# Designing a minibinder for an archaeal AraC effector-binding domain

The binder covers a surface built from a helix, several strands and their connecting loops on an archaeal AraC effector-binding domain-containing protein. Aromatic and other nonpolar side chains share this surface with many lysines.

Target sequence: MAAAKLEKRKAVTLAYIEYVGSYGTIPFDKYIPRLYEWVKKQKKVMPGFYPICIYYSDPKSTPPEKCRTDVAITVKGKANPEGDIRMRKLPAMTVATLSHKGPASEYQKSYDILMQFVAKKGCVVTGPSMEIYAKKPEMVDGKMIIYAKIMFPVKKVTRKK

Starting binder, 82 residues: MSFTYDGRRYRIELSAARDGDSLFLRVRLIDEETGRVVLEEAFRAEGFTEAEVEESAEEIKNEPVLRFALELALESLLRRRQ

Predicted structure:
């Protein structure tokens, strides 16, 4: 059984680009360098290099071309938005989290395990799922292996209707 | 911390650095076989203290999930150099 857990996370500031389109075509290798280069131009922004993707759309009920993702890095400091590069604060929160190691075809299993854990803990999901990437994908035996920490923001259910 | 690009291993160093009165977060990429600094990037840290910049550098070094974004950024810079 994968080791799902609850974890408290501190508030962070994100610099991000919104991508609209299939979750399978997110241009990470284009967007992450753009964010880095934008930070380099700033005088009062340090990069955290902490990549977070925020997935707003349920792929079971959203056409692929309408799915929304924020491709982000953490930063410290402030700057004005520029073009499609925006900044936002991600508040402190409790997350339910699970590490995924495997091909993209197994993501649904990992998400299902994490959702069962959320229910078991008496919690509800309060926002979009997030993924943090621990390292570059690797080709192992002809399959691309992804290393991601999946996070759901949650809160405890404290009363019945 | 280290990574591999195009069959070569690199060491990544992060630290606070000064150039005159200006404070920077400095990133160096060092070829592990030769010991040469192959890339150096600096991020101006106006409005931060040296302690805050060193804390940020240390946080980055201790956060293994940071590697993917850093590797993509550094790969882009290495590709442009070639």
């Amino acid at each position: 059984m994968a080791a799902a857990k609850l974890e408290k996370r501190k508030a962070v500031t994100l610099a991000y680009i919104e991508y609209v389109g299939s979750y399978g075509t997110i241009p990470f290798d284009k967007y992450i360098p753009r964010l880095y280069e934008w930070v380099k131009k700033q005088k009062k922004v340090m990069p955290g290099f902490y990549p977070i993707c925020i997935y707003y759309s349920d792929p079971k009920s959203t056409p692929p071309e309408k799915c929304r993702t924020d491709v982000a890095i953490t930063v410290k400091g402030k700057a004005n938005p520029e073009g499609d590069i925006r900044m936002r604060k991600l508040p402190a929160m409790t997350v339910a989290t699970l590490s995924h190691k495997g091909p993209a075809s197994e993501y649904q299993k990992s998400y299902d395990i994490l959702m069962q854990f959320v229910a078991k803990k008496g919690c509800v999901v309060t926002g979009p799922s997030m993924e943090i990437y621990a390292k570059k994908p690797e080709m192992v035996d002809g399959k691309m292996i992804i290393y991601a920490k999946i996070m759901f923001p949650v809160k405890k259910v404290t009363r019945k209707k | 911390m280290s990574f591999t690009y195009d069959g070569r291993r690199y060491r990544i160093e992060l630290s606070a650095a000064r150039d005159g009165d200006s404070l920077f977060l400095r990133v160096r990429l060092i070829d592990e076989e030769t010991g040469r600094v192959v890339l150096e990037e600096a991020f101006r840290a106006e409005g931060f203290t040296e302690a805050e910049v060193e804390e940020s550098a240390e946080e980055i070094k201790n956060e293994p999930v940071l590697r993917f974004a850093l590797e993509l950024a550094l790969e882009s810079l290495l590709r442009r150099r070639q």

All structures and binding effects here are computed, and none has been tested experimentally. Each variant makes its changes in the binder and is compared with the best design so far.

## 1. A45->Q, E46->Q and L70->F

What consequence do A45->Q, E46->Q and L70->F have for binding?

Prediction: Binding becomes much weaker.

Originally, binder A45 rests on target M46, binder E46 makes a backbone hydrogen bond with target K43, and binder L70 meets target F49. The variant has no reliable bound structure. Larger side chains at 45 and 70 may crowd the interface, but no single change can be blamed. All three are dropped.

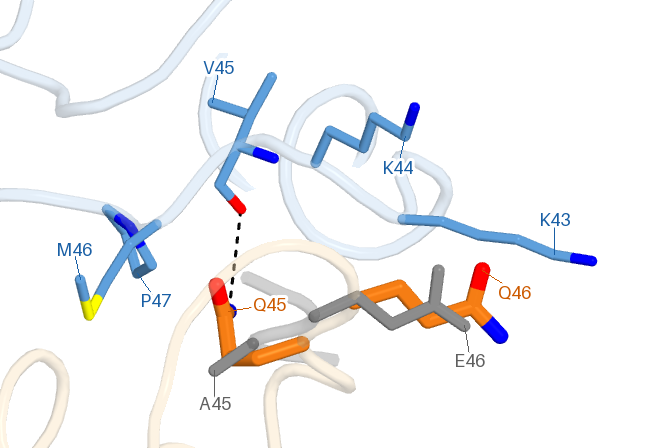
E46->Q and A45->Q near target K43, K44 and M46, with old side chains gray, new ones orange and target residues blue. Only one of the repeated predictions is pictured each time, with dashes for its possible hydrogen bonds; the text follows the consensus of the predictions, so the two can differ.

## 2. A69->T and E71->Q

Before A69->T and E71->Q go on an order sheet, do they hurt binding?

Prediction: No, they help.

In the binder's second helix, A69 touches only target P51, whereas threonine also reaches target I32, F49 and I73. Its small, branched side chain plausibly fills spare room in this nonpolar patch. Binder position 71 only grazes target K136 before and after. The contacts point toward T69, though neither change is tested alone. Both are carried forward.

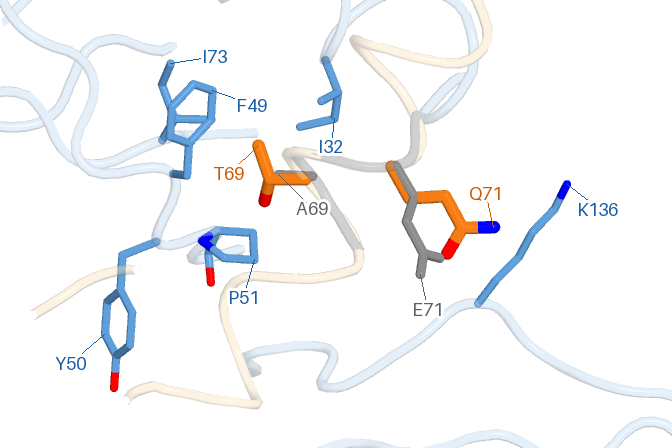
A69->T and E71->Q with target I32, F49, P51, I73 and K136.

## 3. E41->M

Would the E41->M variant be a stronger or a weaker candidate?

Prediction: Weaker, it seems.

Binder E41, on the fourth strand, forms a salt bridge with target K40. Uncharged methionine cannot replace it and finds no lasting contact, while nearby binder F43 loses target Y36. The charge pair probably helps secure this strand, and E41 stays.

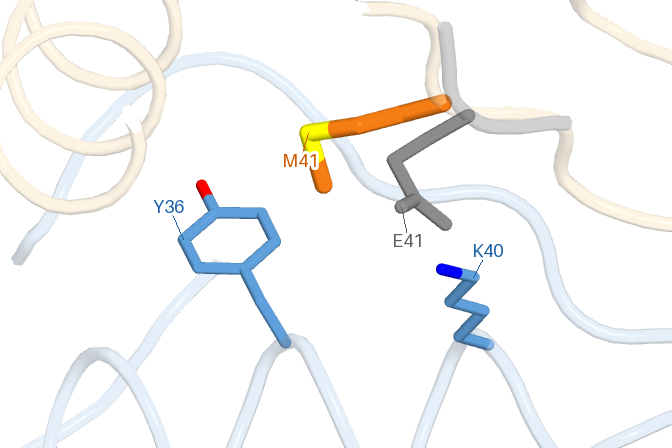
E41->M beside target Y36 and K40.

## 4. L25->F, F48->Q and L70->W

Could L25->F, F48->Q and L70->W give the binder a tighter hold?

Prediction: No, a much looser one.

Beforehand, binder L25 lies against target M46 and P47, binder F48 against target M46 and K76, and binder L70 against target F49. Afterward, the binder cannot be placed with confidence. Enlarging two leucines and swapping a ring for a polar amide could each disturb this packing. None is kept.

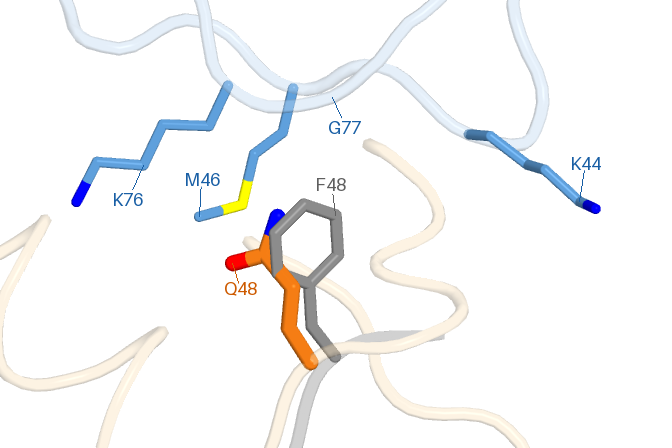
F48->Q near target K44, M46 and K76.

## 5. F48->L and L74->F

What are F48->L and L74->F likely to do to binding?

Prediction: Likely diminish it greatly.

In a binder loop, F48 spans target M46 and K76, but leucine reaches only M46. Binder position 74 just brushes target Y36 with either side chain. Binder L25 and I60 also lose target P47 and G48, respectively. The ring's reach may matter, although the second change clouds that reading. The pair is discarded.

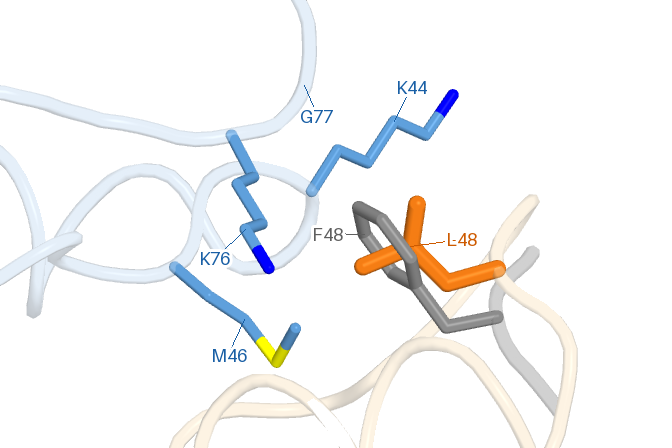
F48->L with target K44, M46 and K76.

## 6. F68->R and R79->E

How do F68->R and R79->E affect binding?

Prediction: Binding becomes weaker.

Binder F68, on the second helix, lies against target Y133, K135 and K136. Arginine instead touches target A134 and brings positive charge close to K135. Binder position 79 has no lasting contact either way. Lost ring packing and charge repulsion are plausible causes, and both changes are left behind.

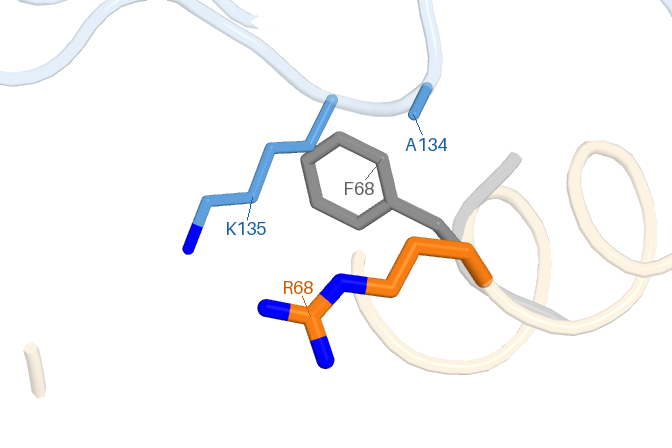
F68->R near target A134 and K135, with the old binder laid onto the new pose.

## 7. V65->M

Does V65->M hurt binding?

Prediction: No, it is essentially neutral.

Binder V65, early in the second helix, touches target Y50, I132 and A134, while methionine keeps only A134. Binder T69 and L72 also lose target I32. The contacts do not explain why these losses cost so little. Valine stays.

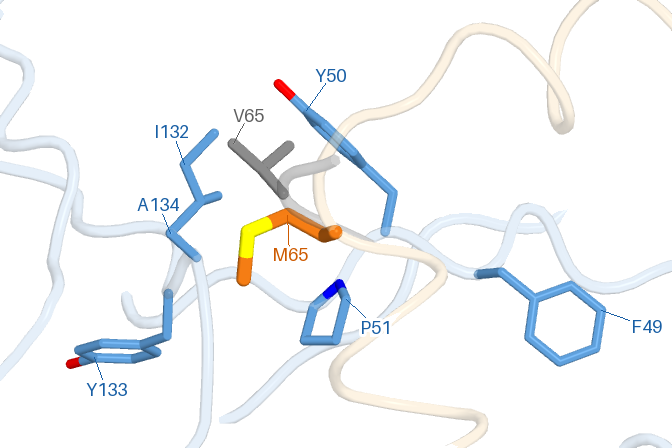
V65->M among target Y50, I132 and A134.

## 8. A42->P

Is the A42->P variant a stronger or a weaker candidate?

Prediction: Much stronger, it seems.

Position 42, on the binder's fourth strand, hardly reaches target K40 as either alanine or proline. Elsewhere, binder F68 gains target F28, but some packing is lost and like charges draw closer, so contacts offer no clear explanation. Proline restricts the backbone and may hold the neighboring binder E41 and F43 in a useful shape. The change is carried forward.

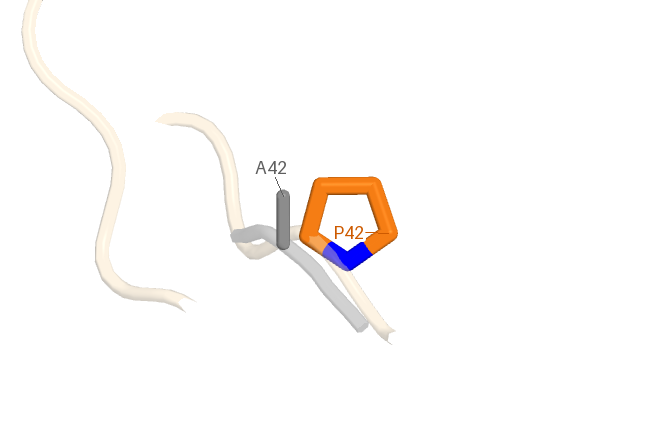
A42->P, with no target residue close enough to be drawn.

## 9. A73->L

Could A73->L tighten the binder's hold?

Prediction: No, it loosens it greatly.

Binder A73 faces target Y36 from the second helix. Leucine touches the same tyrosine, and binder T69 now does too, but binder E41 and F43 both lose it. The extra bulk probably pushes Y36 and the binder's strand apart. Alanine is retained.

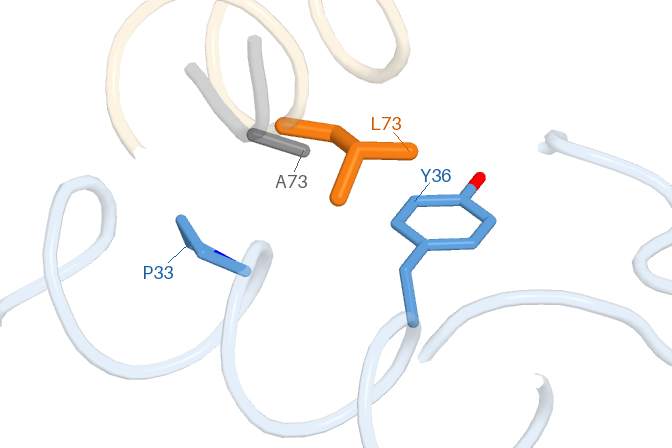
A73->L facing target P33 and Y36.

## 10. F43->L

What is F43->L likely to do to binding?

Prediction: Likely reduce it sharply.

From the fourth strand, binder F43 reaches target Y36, V39, K40, P47 and F49. Leucine keeps only K40 and P47, and binder V27 also loses target F49. Both side chains are nonpolar, so the size and flat shape of the ring appear to be what suits this site. F43 stays.

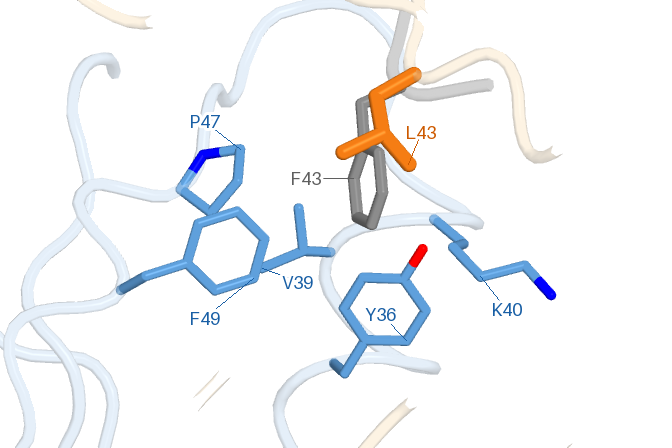
F43->L among target Y36, V39, K40, P47 and F49.

## 11. F68->K and L70->E

What consequence do F68->K and L70->E have for binding?

Prediction: Binding becomes much weaker.

In the best design so far, binder F68 touches target F28, I32, P51, Y133, K135 and K136. Lysine merely skims target A134. At binder position 70, glutamate loses leucine's contact with target F49. Charged groups are costly to bury, which may explain why both withdraw, though their shares of the loss are unknown. Neither is kept.

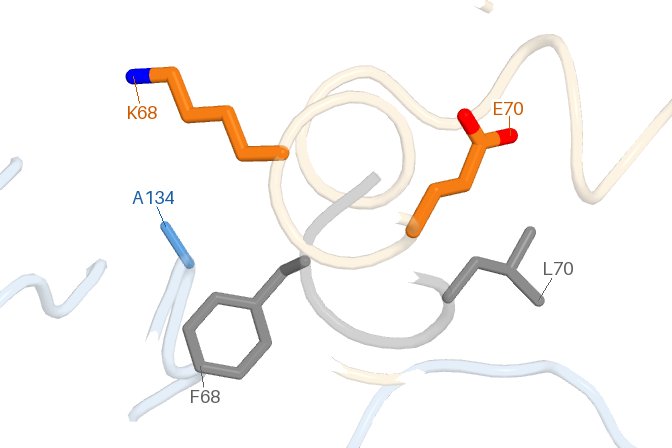
F68->K and L70->E with target A134, the old binder laid onto the new pose.

## 12. V53->E, P64->W and V65->M

Before V53->E, P64->W and V65->M are ordered, do they hurt binding?

Prediction: Yes, binding suffers badly.

Binder V53, on the first helix, ordinarily packs against target M46. Binder P64 grazes target A134, and binder V65 meets target Y50, I132 and A134. The variant yields no dependable complex. Since V65->M alone is neutral in an earlier design, suspicion falls on the charge beside target M46 or the bulky tryptophan replacing proline. All are dropped.

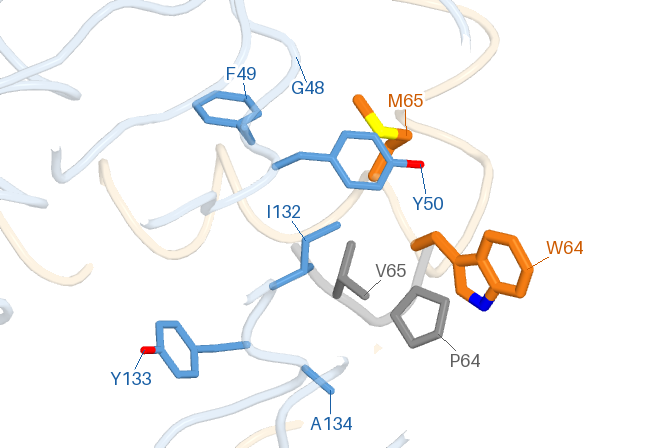
V65->M and P64->W near target Y50, I132 and A134, with the variant laid onto the earlier design's pose.

## 13. E46->V, E63->L and L66->A

Would E46->V, E63->L and L66->A make a stronger or a weaker candidate?

Prediction: Stronger, it seems.

Binder V46 keeps the loop's hydrogen bond with target K43, as a backbone bond needs no particular side chain, and adds contact with target K44. Binder L63 gives up glutamate's hydrogen bond to target Y50 but still lies against it. Binder A66 touches target F49 as leucine does, with less bulk.

Elsewhere, binder E41 gains a hydrogen bond to target Y36, and binder R67 moves away from the like charge of target K135. The binder may sit more snugly, but the credit cannot be divided. All three are carried forward.

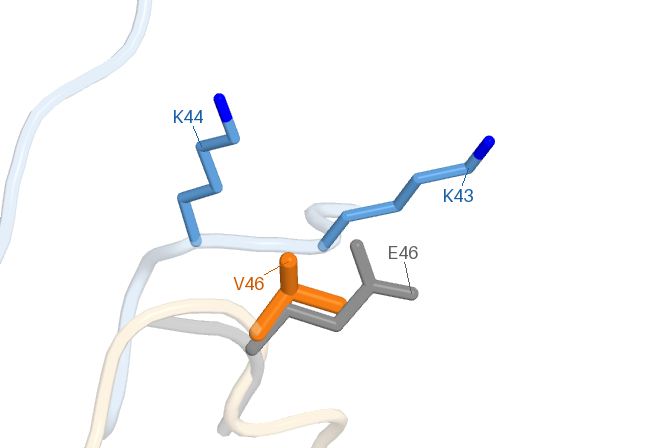
E46->V beside target K43 and K44.

## 14. D19->E

Could D19->E give the binder a tighter hold?

Prediction: No, the hold stays similar.

Position 19, on the binder's second strand, makes no lasting target contact with either acid. A slightly longer side chain of the same charge presumably has little to act on. D19 remains.

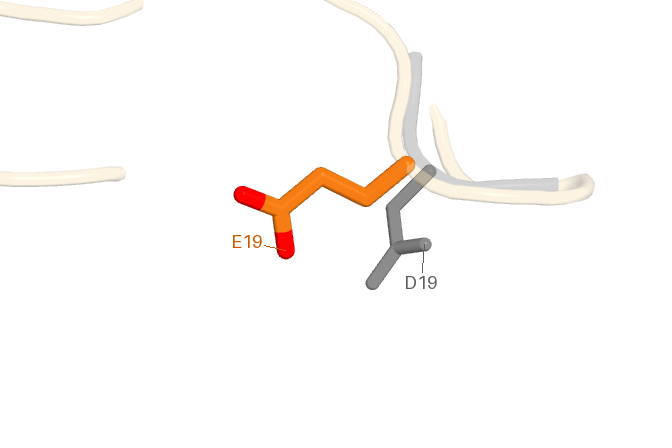
D19->E, with no target residue near enough to be drawn.

## 15. D19->E, V27->L and V65->A

What are D19->E, V27->L and V65->A likely to do to binding?

Prediction: Likely little or nothing.

Binder position 19 again stays clear of the target. Binder L27 trades valine's contact with target F49 for a faint one with target Y36. Binder A65 keeps target Y50 and P51 but loses I132. Together with variant 7, this suggests that position 65 accepts several sizes. The changes are not adopted.

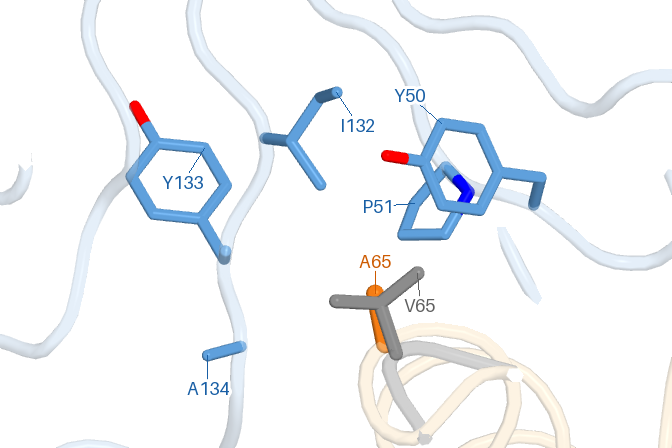
V65->A near target Y50, P51 and I132.

## 16. F48->K, L74->N and R80->M

How do F48->K, L74->N and R80->M affect binding?

Prediction: Binding becomes much weaker.

Before the changes, binder F48 rests on target K44, M46 and K76, binder L74 brushes target Y36, and binder R80 forms a salt bridge with target E37. No trustworthy bound structure emerges afterward. Placing a lysine among target lysines, removing the salt bridge and making position 74 polar could all contribute. None is retained.

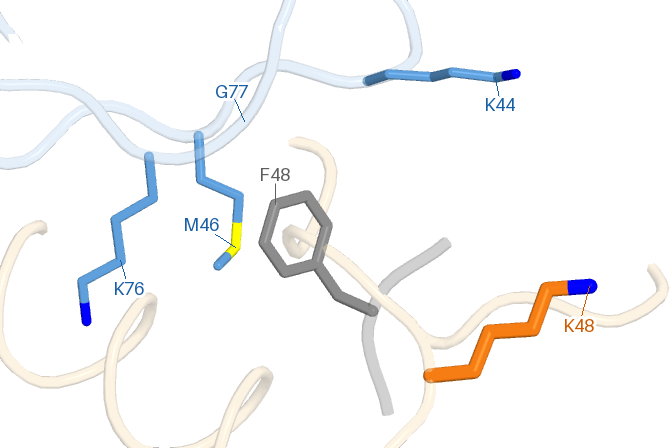
F48->K near target K44, M46 and K76, with the variant laid onto the earlier design's pose.

## 17. V27->L, S56->Q and S76->D

Do V27->L, S56->Q and S76->D hurt binding?

Prediction: No, they are essentially neutral.

On the binder's first helix, Q56 preserves serine's hydrogen bond to target K76, adds one to the backbone of target P47, and packs against target M46 and K76. However, binder L27 loosens its contact with target F49, and binder F48 loses target K44. Binder position 76 touches target P33 either way. Gains and losses may cancel, and the best design so far stands.

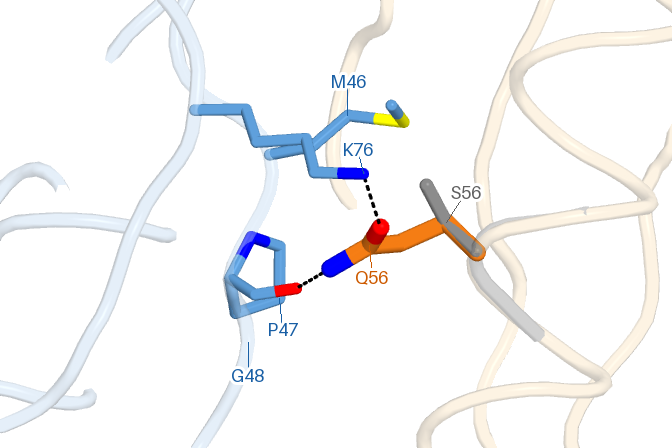
S56->Q with target M46, P47 and K76.

## 18. A73->L and S76->D

Would A73->L and S76->D make a stronger or a weaker candidate?

Prediction: Much weaker, it seems.

Binder L73 still meets target Y36, but binder E41 loses its hydrogen bond to that tyrosine. Binder D76 makes fainter contact with target P33 than serine does. Leucine is the likelier cause, since it is predicted to be harmful alone in variant 9, while D76 appears in the neutral variant 17. Both are dropped.

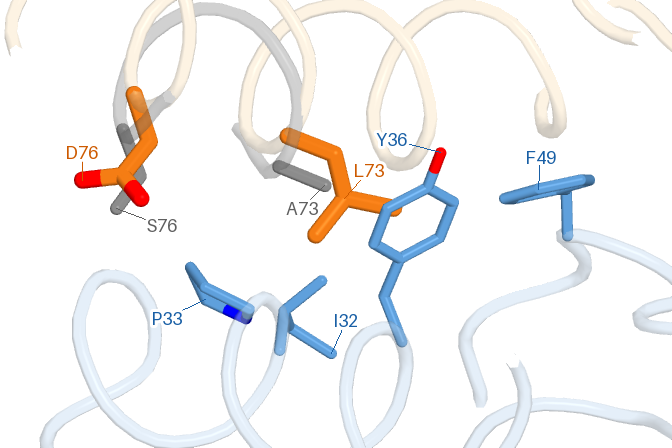
A73->L and S76->D facing target I32, P33, Y36 and F49.

## The best design overall

Variant 13 is the best overall, carrying A42->P, E46->V, E63->L, L66->A, A69->T and E71->Q. Its interface is modeled with confidence, and it is predicted to bind much better than the starting design.

Final binder: MSFTYDGRRYRIELSAARDGDSLFLRVRLIDEETGRVVLEEPFRAVGFTEAEVEESAEEIKNLPVARFTLQLALESLLRRRQ

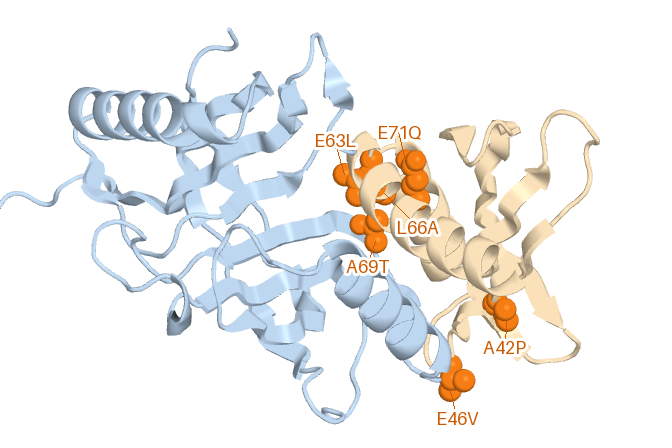
The whole final complex, with the target pale blue, the binder pale orange and side chains that differ from the start as orange spheres.

## What this target wants from a binder

The predictions favor close nonpolar packing around target Y36, M46, F49 and P51, with phenylalanine at binder positions 43, 48 and 68. The evidence is clearest for F43, because the other two are replaced only alongside further changes. They also favor small side chains where the second helix meets the target: alanine at binder 73 and, as parts of combined changes, alanine at 66 and threonine at 69. Binder L70 and V53 supply nonpolar contacts with target F49 and M46, respectively.

Around this core, the models favor binder E41 paired with target K40, and proline at binder 42 despite its scant contact. The final model also holds a backbone hydrogen bond from binder V46 to target K43, and salt bridges from binder E59, E75 and R80 to target K76, K136 and E37, respectively. Binder positions 19 and 65 appear forgiving.

The predictions argue against extra bulk at binder 73, a smaller side chain at 43, or loss of the acid at 41. More tentatively, they discourage positive charge at binder 48 or 68, beside the target's lysines, and large rings or an acid at binder 70.